User: A tryptophan stands out among the small alanines of this site on an IrrE N-terminal-like domain-containing protein from Chloroflexota. How does a nanobody meet it?

The target: MALHDKVLPEDRVVASELTEALRGALVQDTLPCAAAFRLAEERNLPPLAVGQAADALEIRLSACQLGLFGYPGHAKGWATVAERPVSPALKAALLAAAGENRRLTCSQLWELAAQWEVPRLQLGHVADQLGIKIEGCQLGAF

The starting nanobody: QVQLQESGGGLVQAGGSLRLSCAASGSDVSDDPMGWYRQAPGKQREFVAISGVDDTLYAGSVKGRFTISRDNAKNTVYLQMNSLEPEDTAVYYCNVVDEERNYWGQGTQVTVSA

In silico complex, binder last:
């Protein structure tokens, strides 16, 4: 199933109103993850629809809230949390959540972050350190 | 190979307290994180609390009401549950996490009546 099949009204054609909204939300010519989610909420669209529209318009996504992409000059976005000691309790909770497969989706990590009252960026960092594969970007970037 | 046995569950009125115990056998777990999860009927298992080697983490829904503690001499972890609400009704499972796998107990039922 192709990424674009689910949400755009026709092959990669983006409605003029959504195009204008996306271009108005850019920061340094990219669309931050948080801004994409705000747009999705304001317009009652699935987050994936916003990500697919950005892709069709060749707009790069940035500032992944889990730290995985869109940080110019850095491979990942964890510079602000990388020097913190990693909590043994947080490591253990993530390993239990990921199970033997060592996989968690973007949306699962967001739910865990909310339930555990831990910043998303920190959780993405610890998951990466544990070798947990983070998959299923809600915007379709990974 | 670690075996976990939970105890201390039961029926309690809202506002009441219970203390759960989880005894580990087969291996010394004093250096392993130990925790509690719960599963209500029709729901997925959810995190409650975990005791790391030198820290703890609680789910937001139980913070301030539940306290996890350990007695390494007895190879046991405890969950003190205060101010219980009907929404706390679930089977509570003990967990030990090591590098290779998670170990789970059979669970103990906690029922909180209105």
């Amino acid at each position: 199933m192709a990424l674009h099949d689910k949400v755009l009204p026709e092959d990669r054609v983006v409605a003029s109103e959504l195009t204008e909204a996306l271009r108005g939300a850019l920061v340094q010519d990219t669309l931050p993850c948080a801004a994409a989610f705000r747009l999705a909420e304001e317009r009652n669209l699935p987050p994936l629809a916003v990500g697919q529209a950005a892709d069709a318009l060749e707009i790069r996504l940035s500032a992944c809230q889990l730290g995985l992409f869109g940080y110019p000059g850095h491979a990942k976005g964890w510079a602000t949390v990388a020097e913190r000691p990693v909590s043994p309790a947080l490591k253990a909770a993530l390993l239990a959540a990921a199970g033997e497969n060592r996989r968690l989706t973007c949306s699962q990590l967001w739910e865990l972050a909310a339930q555990w009252e831990v910043p998303r960026l920190q959780l993405g960092h610890v998951a990466d350190q544990l070798g947990i594969k983070i998959e299923g970007c809600q915007l379709g970037a990974f | 190979q670690v075996q976990l046995q939970e105890s201390g569950g039961g029926l309690v009125q809202a506002g009441g307290s219970l203390r759960l115990s989880c005894a580990a056998s087969g291996s010394d777990v004093s250096d392993d994180p130990m925790g509690w999860y719960r599963q209500a009927p029709g729901k997925q298992r959810e995190f409650v609390a975990i005791s790391g080697v030198d820290d703890t983490l609680y789910a937001g829904s139980v913070k301030g009401r539940f306290t996890i503690s350990r007695d390494n001499a007895k190879n046991t972890v405890y969950l003190q549950m205060n101010s219980l609400e009907p929404e706390d009704t679930a089977v509570y499972y003990c967990n030990v996490v090591d590098e290779e796998r998670n170990y789970w107990g059979q669970g103990t039922q906690v029922t909180v009546s209105a």

Reply: The binder's F47 and L57 lie against that tryptophan, target W116, while other binder residues cover a helix running from target P88 to A97. Numbering is sequential along each chain, not an antibody scheme. All structures and binding effects here are computed, not measured.

User: What do V29I, T56P and L57N do to the binder?

Reply: V29 has no stable contact, T56 grazes target A89, and L57 nestles against target A89, L90 and W116. Predicted affinity decreases sharply, and no reliable pose emerges. A polar asparagine probably suits that greasy patch poorly, though proline could also distort CDR2.

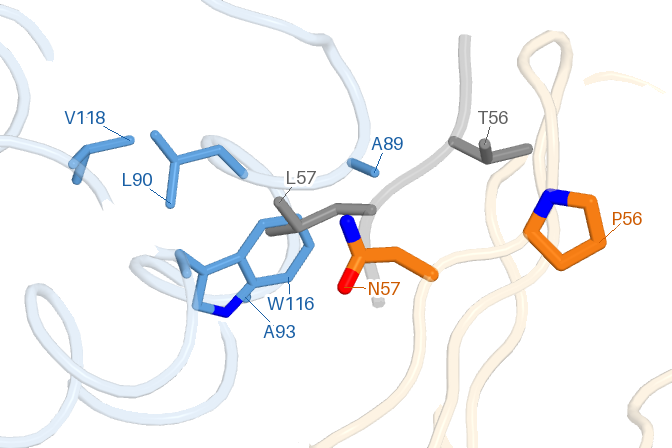
L57N and T56P near target A89, L90 and W116, with old side chains gray, new ones orange and target residues blue. The close-ups each come from a single predicted structure, whose polar contacts are dashed; some don't hold up in repeat predictions, and the text doesn't count them.

User: What about G52S?

Reply: G52, in CDR2, only brushes target P88 and A89. Predicted affinity is essentially unchanged. The serine rests against P88, apparently adding little, and the starting design stays.

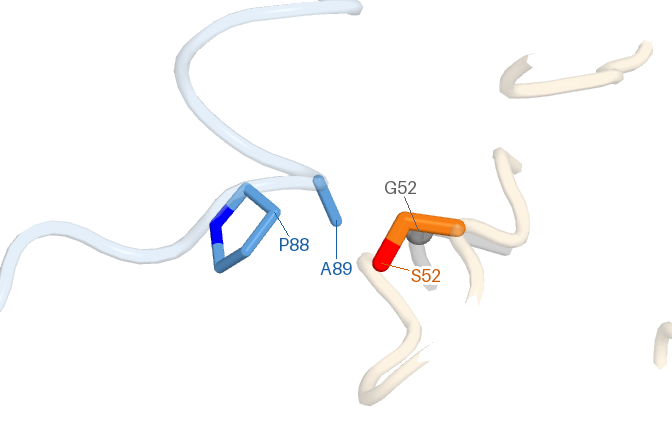
G52S beside target P88 and A89.

User: And P33Y with V97T?

Reply: P33 in CDR1 touches target A92, and V97 in CDR3 touches A92 and L95. The design performs about the same in silico and is not kept. Y33 spans target P88, A89 and A92, and T97 meets A96. New contacts may be offset by losses, including binder D55's hydrogen bond to target S87 and binder K63's salt bridge with target E117.

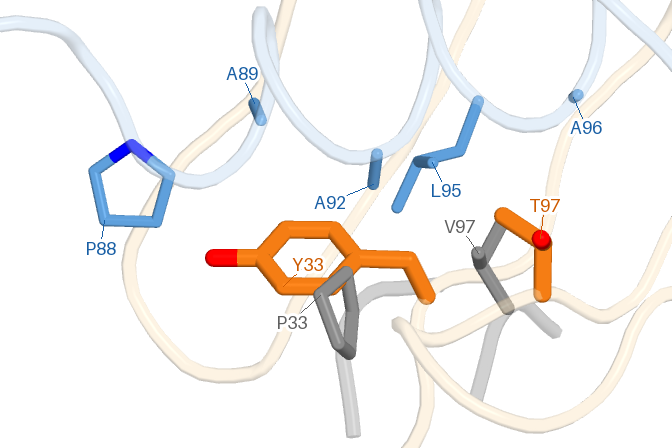
V97T and P33Y along target P88, A89, A92, L95 and A96.

User: How do V53N and T56I fare?

Reply: V53 skims target P88, and T56 skims A89. The pair underperforms the starting design in silico. N53 makes no lasting contact and I56 still only skims A89, so the contacts hardly explain the drop.

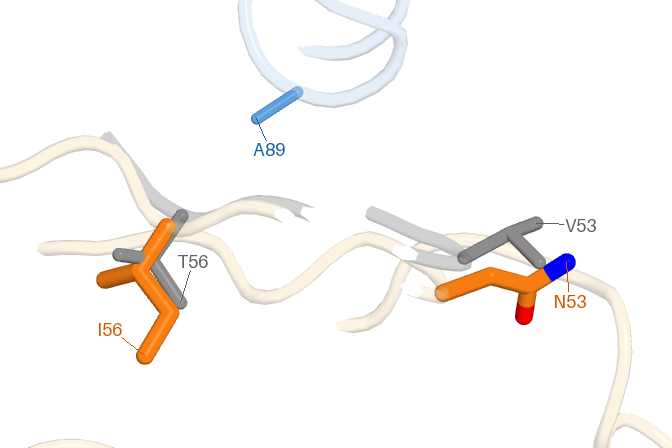
T56I and V53N, with target A89.

User: What happens with L57A, Y58A and E99D?

Reply: L57 covers target A89, L90 and W116, Y58 lightly touches W116, and E99 has a backbone hydrogen bond with target R102. Predicted affinity decreases steeply, leaving no trustworthy pose. Alanine may be too short to fill the leucine's place, but the other changes could share the blame.

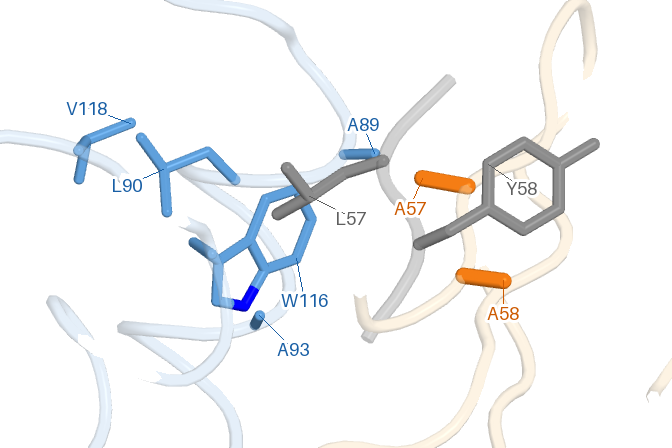
L57A and Y58A near target A89, L90 and W116.

User: And T56A alone?

Reply: T56 sits at the fringe of target A89. Predicted affinity holds about level, so the change is not adopted. Alanine makes the same faint contact, suggesting that the threonine's hydroxyl matters little.

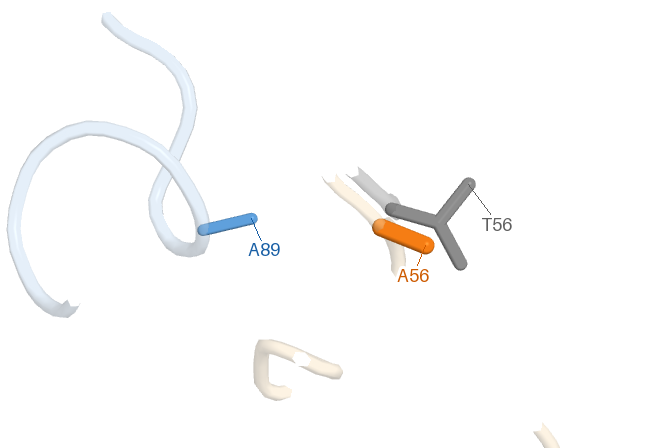
T56A beside target A89.

User: What if G52S comes with D31G and D54E?

Reply: D31 has no regular partner, G52 brushes target P88 and A89, and D54 brushes P88. Predicted affinity increases, making this the best design so far. S52 and E54 both settle against P88 as binder D55 loses touch with it, and G31 stays clear of the target. Glutamate's extra reach may help cover the proline ring, although neither D54E nor D31G is tested alone.

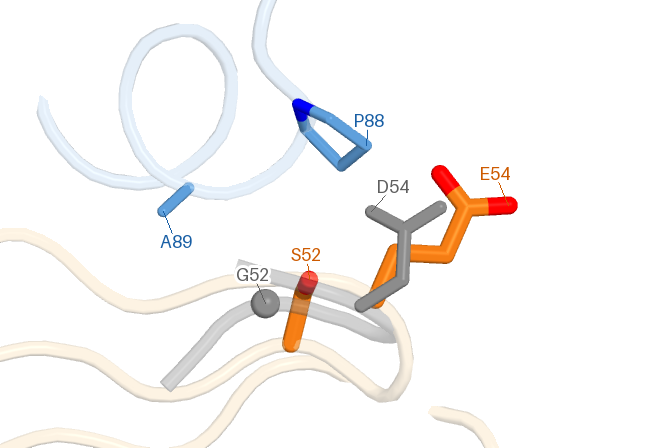
G52S and D54E beside target P88 and A89.

User: What does adding P33A and T56A do?

Reply: P33 leans on target A92, while T56 grazes A89. This design outperforms the best so far in silico, and both changes carry forward. Each alanine makes only light contact. Binder N102 gains a hydrogen bond to the target A96 backbone and D55 regains P88, while binder V97 leaves target A92 and L95. Removing the proline may let the binder reseat, but the pair's effects are not separated on this background.

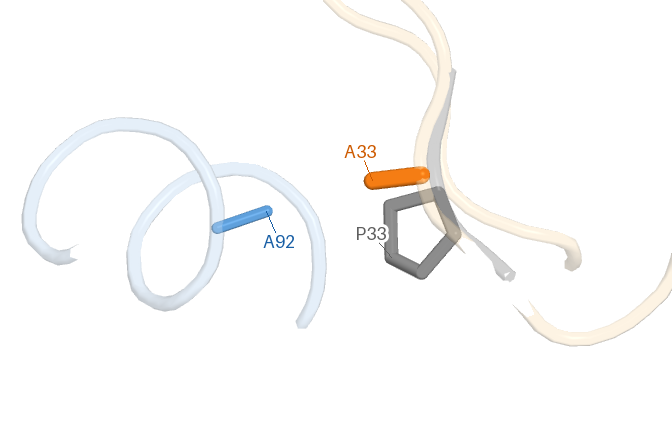
P33A beside target A92.

User: And reverting with A33P, S52G and A56T?

Reply: A33 and A56 lightly touch target A92 and A89 respectively, and S52 now rests on P88 and A89. Predicted affinity decreases markedly. P33 presses on A92 again, G52 loses P88, and binder N102's hydrogen bond disappears. D31G and D54E remain, so their value may depend on the residues just removed.

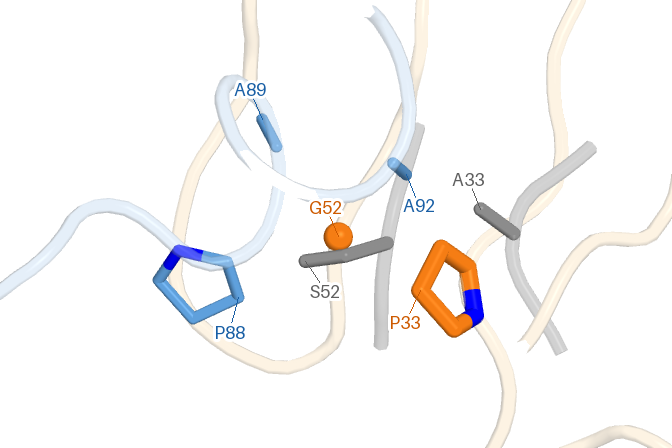
S52G and A33P near target P88, A89 and A92.

User: What about D55L, L57V and E99L?

Reply: D55 hydrogen-bonds to target S87 and the A89 backbone, L57 contacts A89, L90 and W116, and E99 has its backbone bond with target R102. The design badly underperforms in silico, with no dependable pose. Leucine cannot make the aspartate's hydrogen bonds and valine shortens the reach at 57, so either could be responsible, as could E99L.

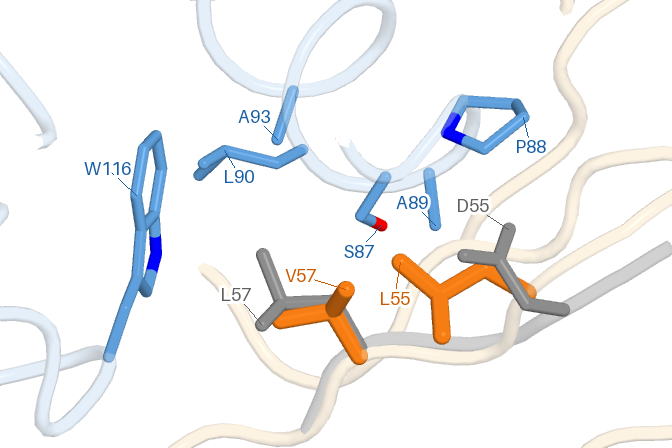
D55L and L57V laid onto the earlier pose, near target S87, A89, L90 and W116.

User: How does A59D fare?

Reply: A59 just reaches target Q115. Predicted affinity decreases. The aspartate's contact is equally slight and leaves the result unexplained, though bringing a charge near target E117 might be unfavorable.

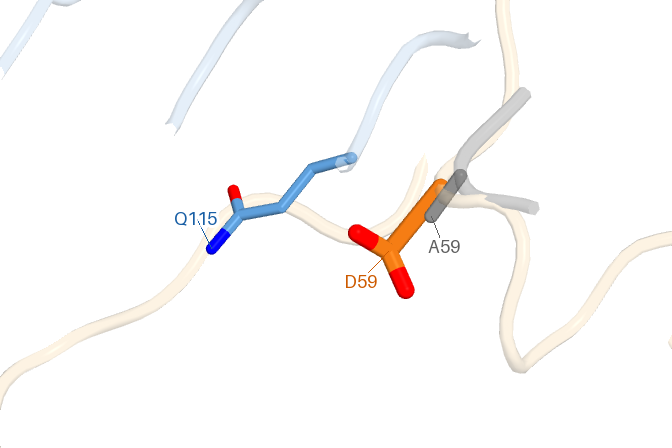
A59D beside target Q115.

User: And D55S with E99G?

Reply: D55 bonds to target S87 and A89, and E99 to target R102. Predicted affinity decreases greatly, and the pose becomes uncertain. Serine can hydrogen-bond but lacks aspartate's reach and charge, while glycine may loosen CDR3. Both could contribute.

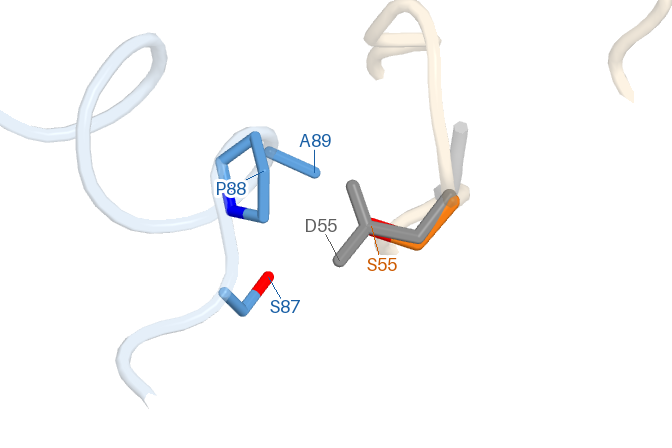
D55S laid onto the earlier pose, near target S87, P88 and A89.

User: What do I50Y and Y58R do?

Reply: I50 lies across target A89, A92 and A93, and Y58 grazes Q115 and W116. In silico, the design underperforms by a wide margin. Y50 keeps A92 and A93 but loses A89, and R58 only grazes W116. Despite some new contacts elsewhere, binder D55 stops nestling against A89 and binder N102 loses its hydrogen bond. Tyrosine may be too bulky for this flat surface, though the arginine could also matter.

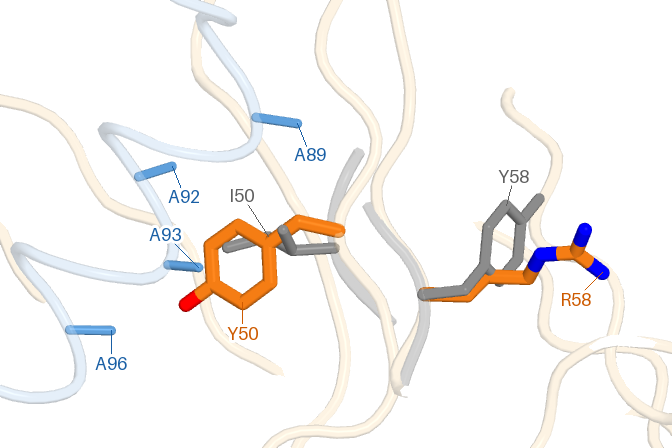
I50Y and Y58R, with target A89, A92, A93 and A96.

User: What about N95M?

Reply: N95, at the base of CDR3, makes marginal contact with target A96. Predicted affinity increases, and this becomes the best design so far. M95 fits against A96, and binder R101 gains contact with target E100. A flexible, nonpolar side chain probably suits alanine's methyl group better than an amide does.

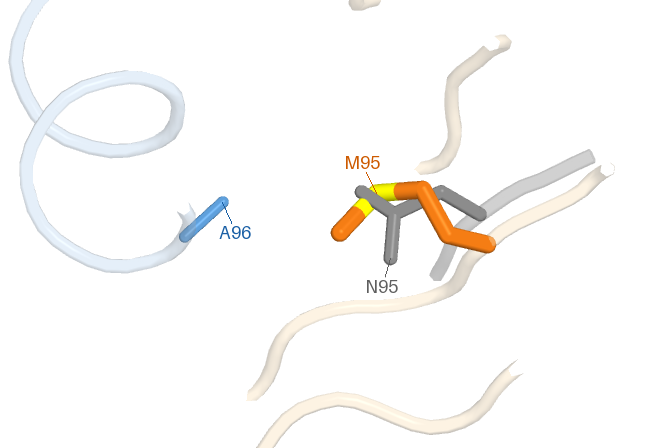
N95M beside target A96.

User: And D55F?

Reply: D55 touches target A89 and hydrogen-bonds to its backbone and to S87. This single change brings a large decrease in predicted affinity, and no convincing pose remains. A carboxylate suits the exposed backbone NH groups at the start of a helix, which phenylalanine cannot satisfy. That would also fit the designs carrying leucine or serine here.

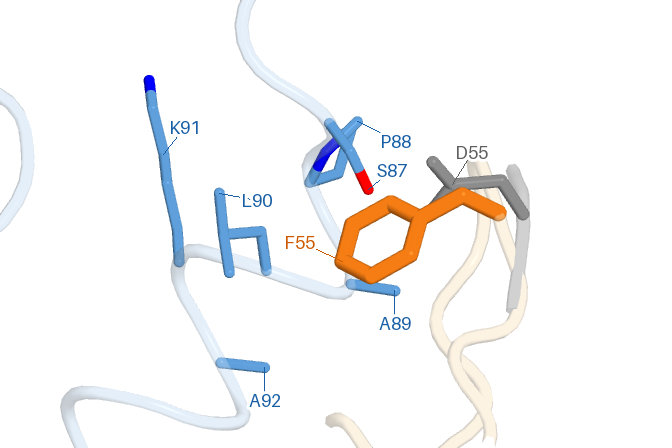
D55F laid onto the earlier pose, near target S87, P88 and A89.

User: Which design is best overall?

Reply: The one carrying D31G, P33A, G52S, D54E, T56A and N95M. It far outperforms the start in silico, and its interface is modelled with confidence.

Its sequence: QVQLQESGGGLVQAGGSLRLSCAASGSDVSGDAMGWYRQAPGKQREFVAISSVEDALYAGSVKGRFTISRDNAKNTVYLQMNSLEPEDTAVYYCMVVDEERNYWGQGTQVTVSA

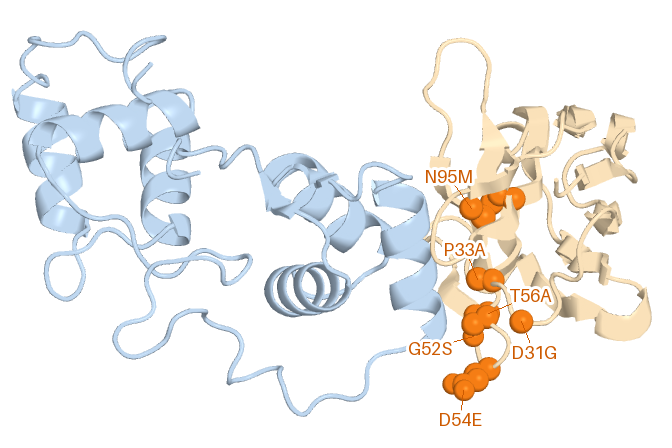
The final complex, with the target pale blue, the binder pale orange and side chains that differ from the start as orange spheres.

User: So what does this target want from a binder?

Reply: The predictions favor an aspartate at binder 55, bonding to target S87 and A89, and nonpolar cover for the helix and tryptophan. Binder F47 and L57 meet target W116, I50 lies over A89, A92 and A93, and M95 and V97 cover A96. Binder S52 and E54 flank target P88, with small alanines at binder 33 and 56, though these gain only in combination.

Polar links complete the modelled interface: binder G60 to target Q115, K63 to E117, E99 to R102, and N102 to A96.

The predictions argue against replacing binder D55 or putting aspartate at 59. They also disfavor a shorter or polar residue at 57 and a bulky ring at 50, although those changes appear only alongside others.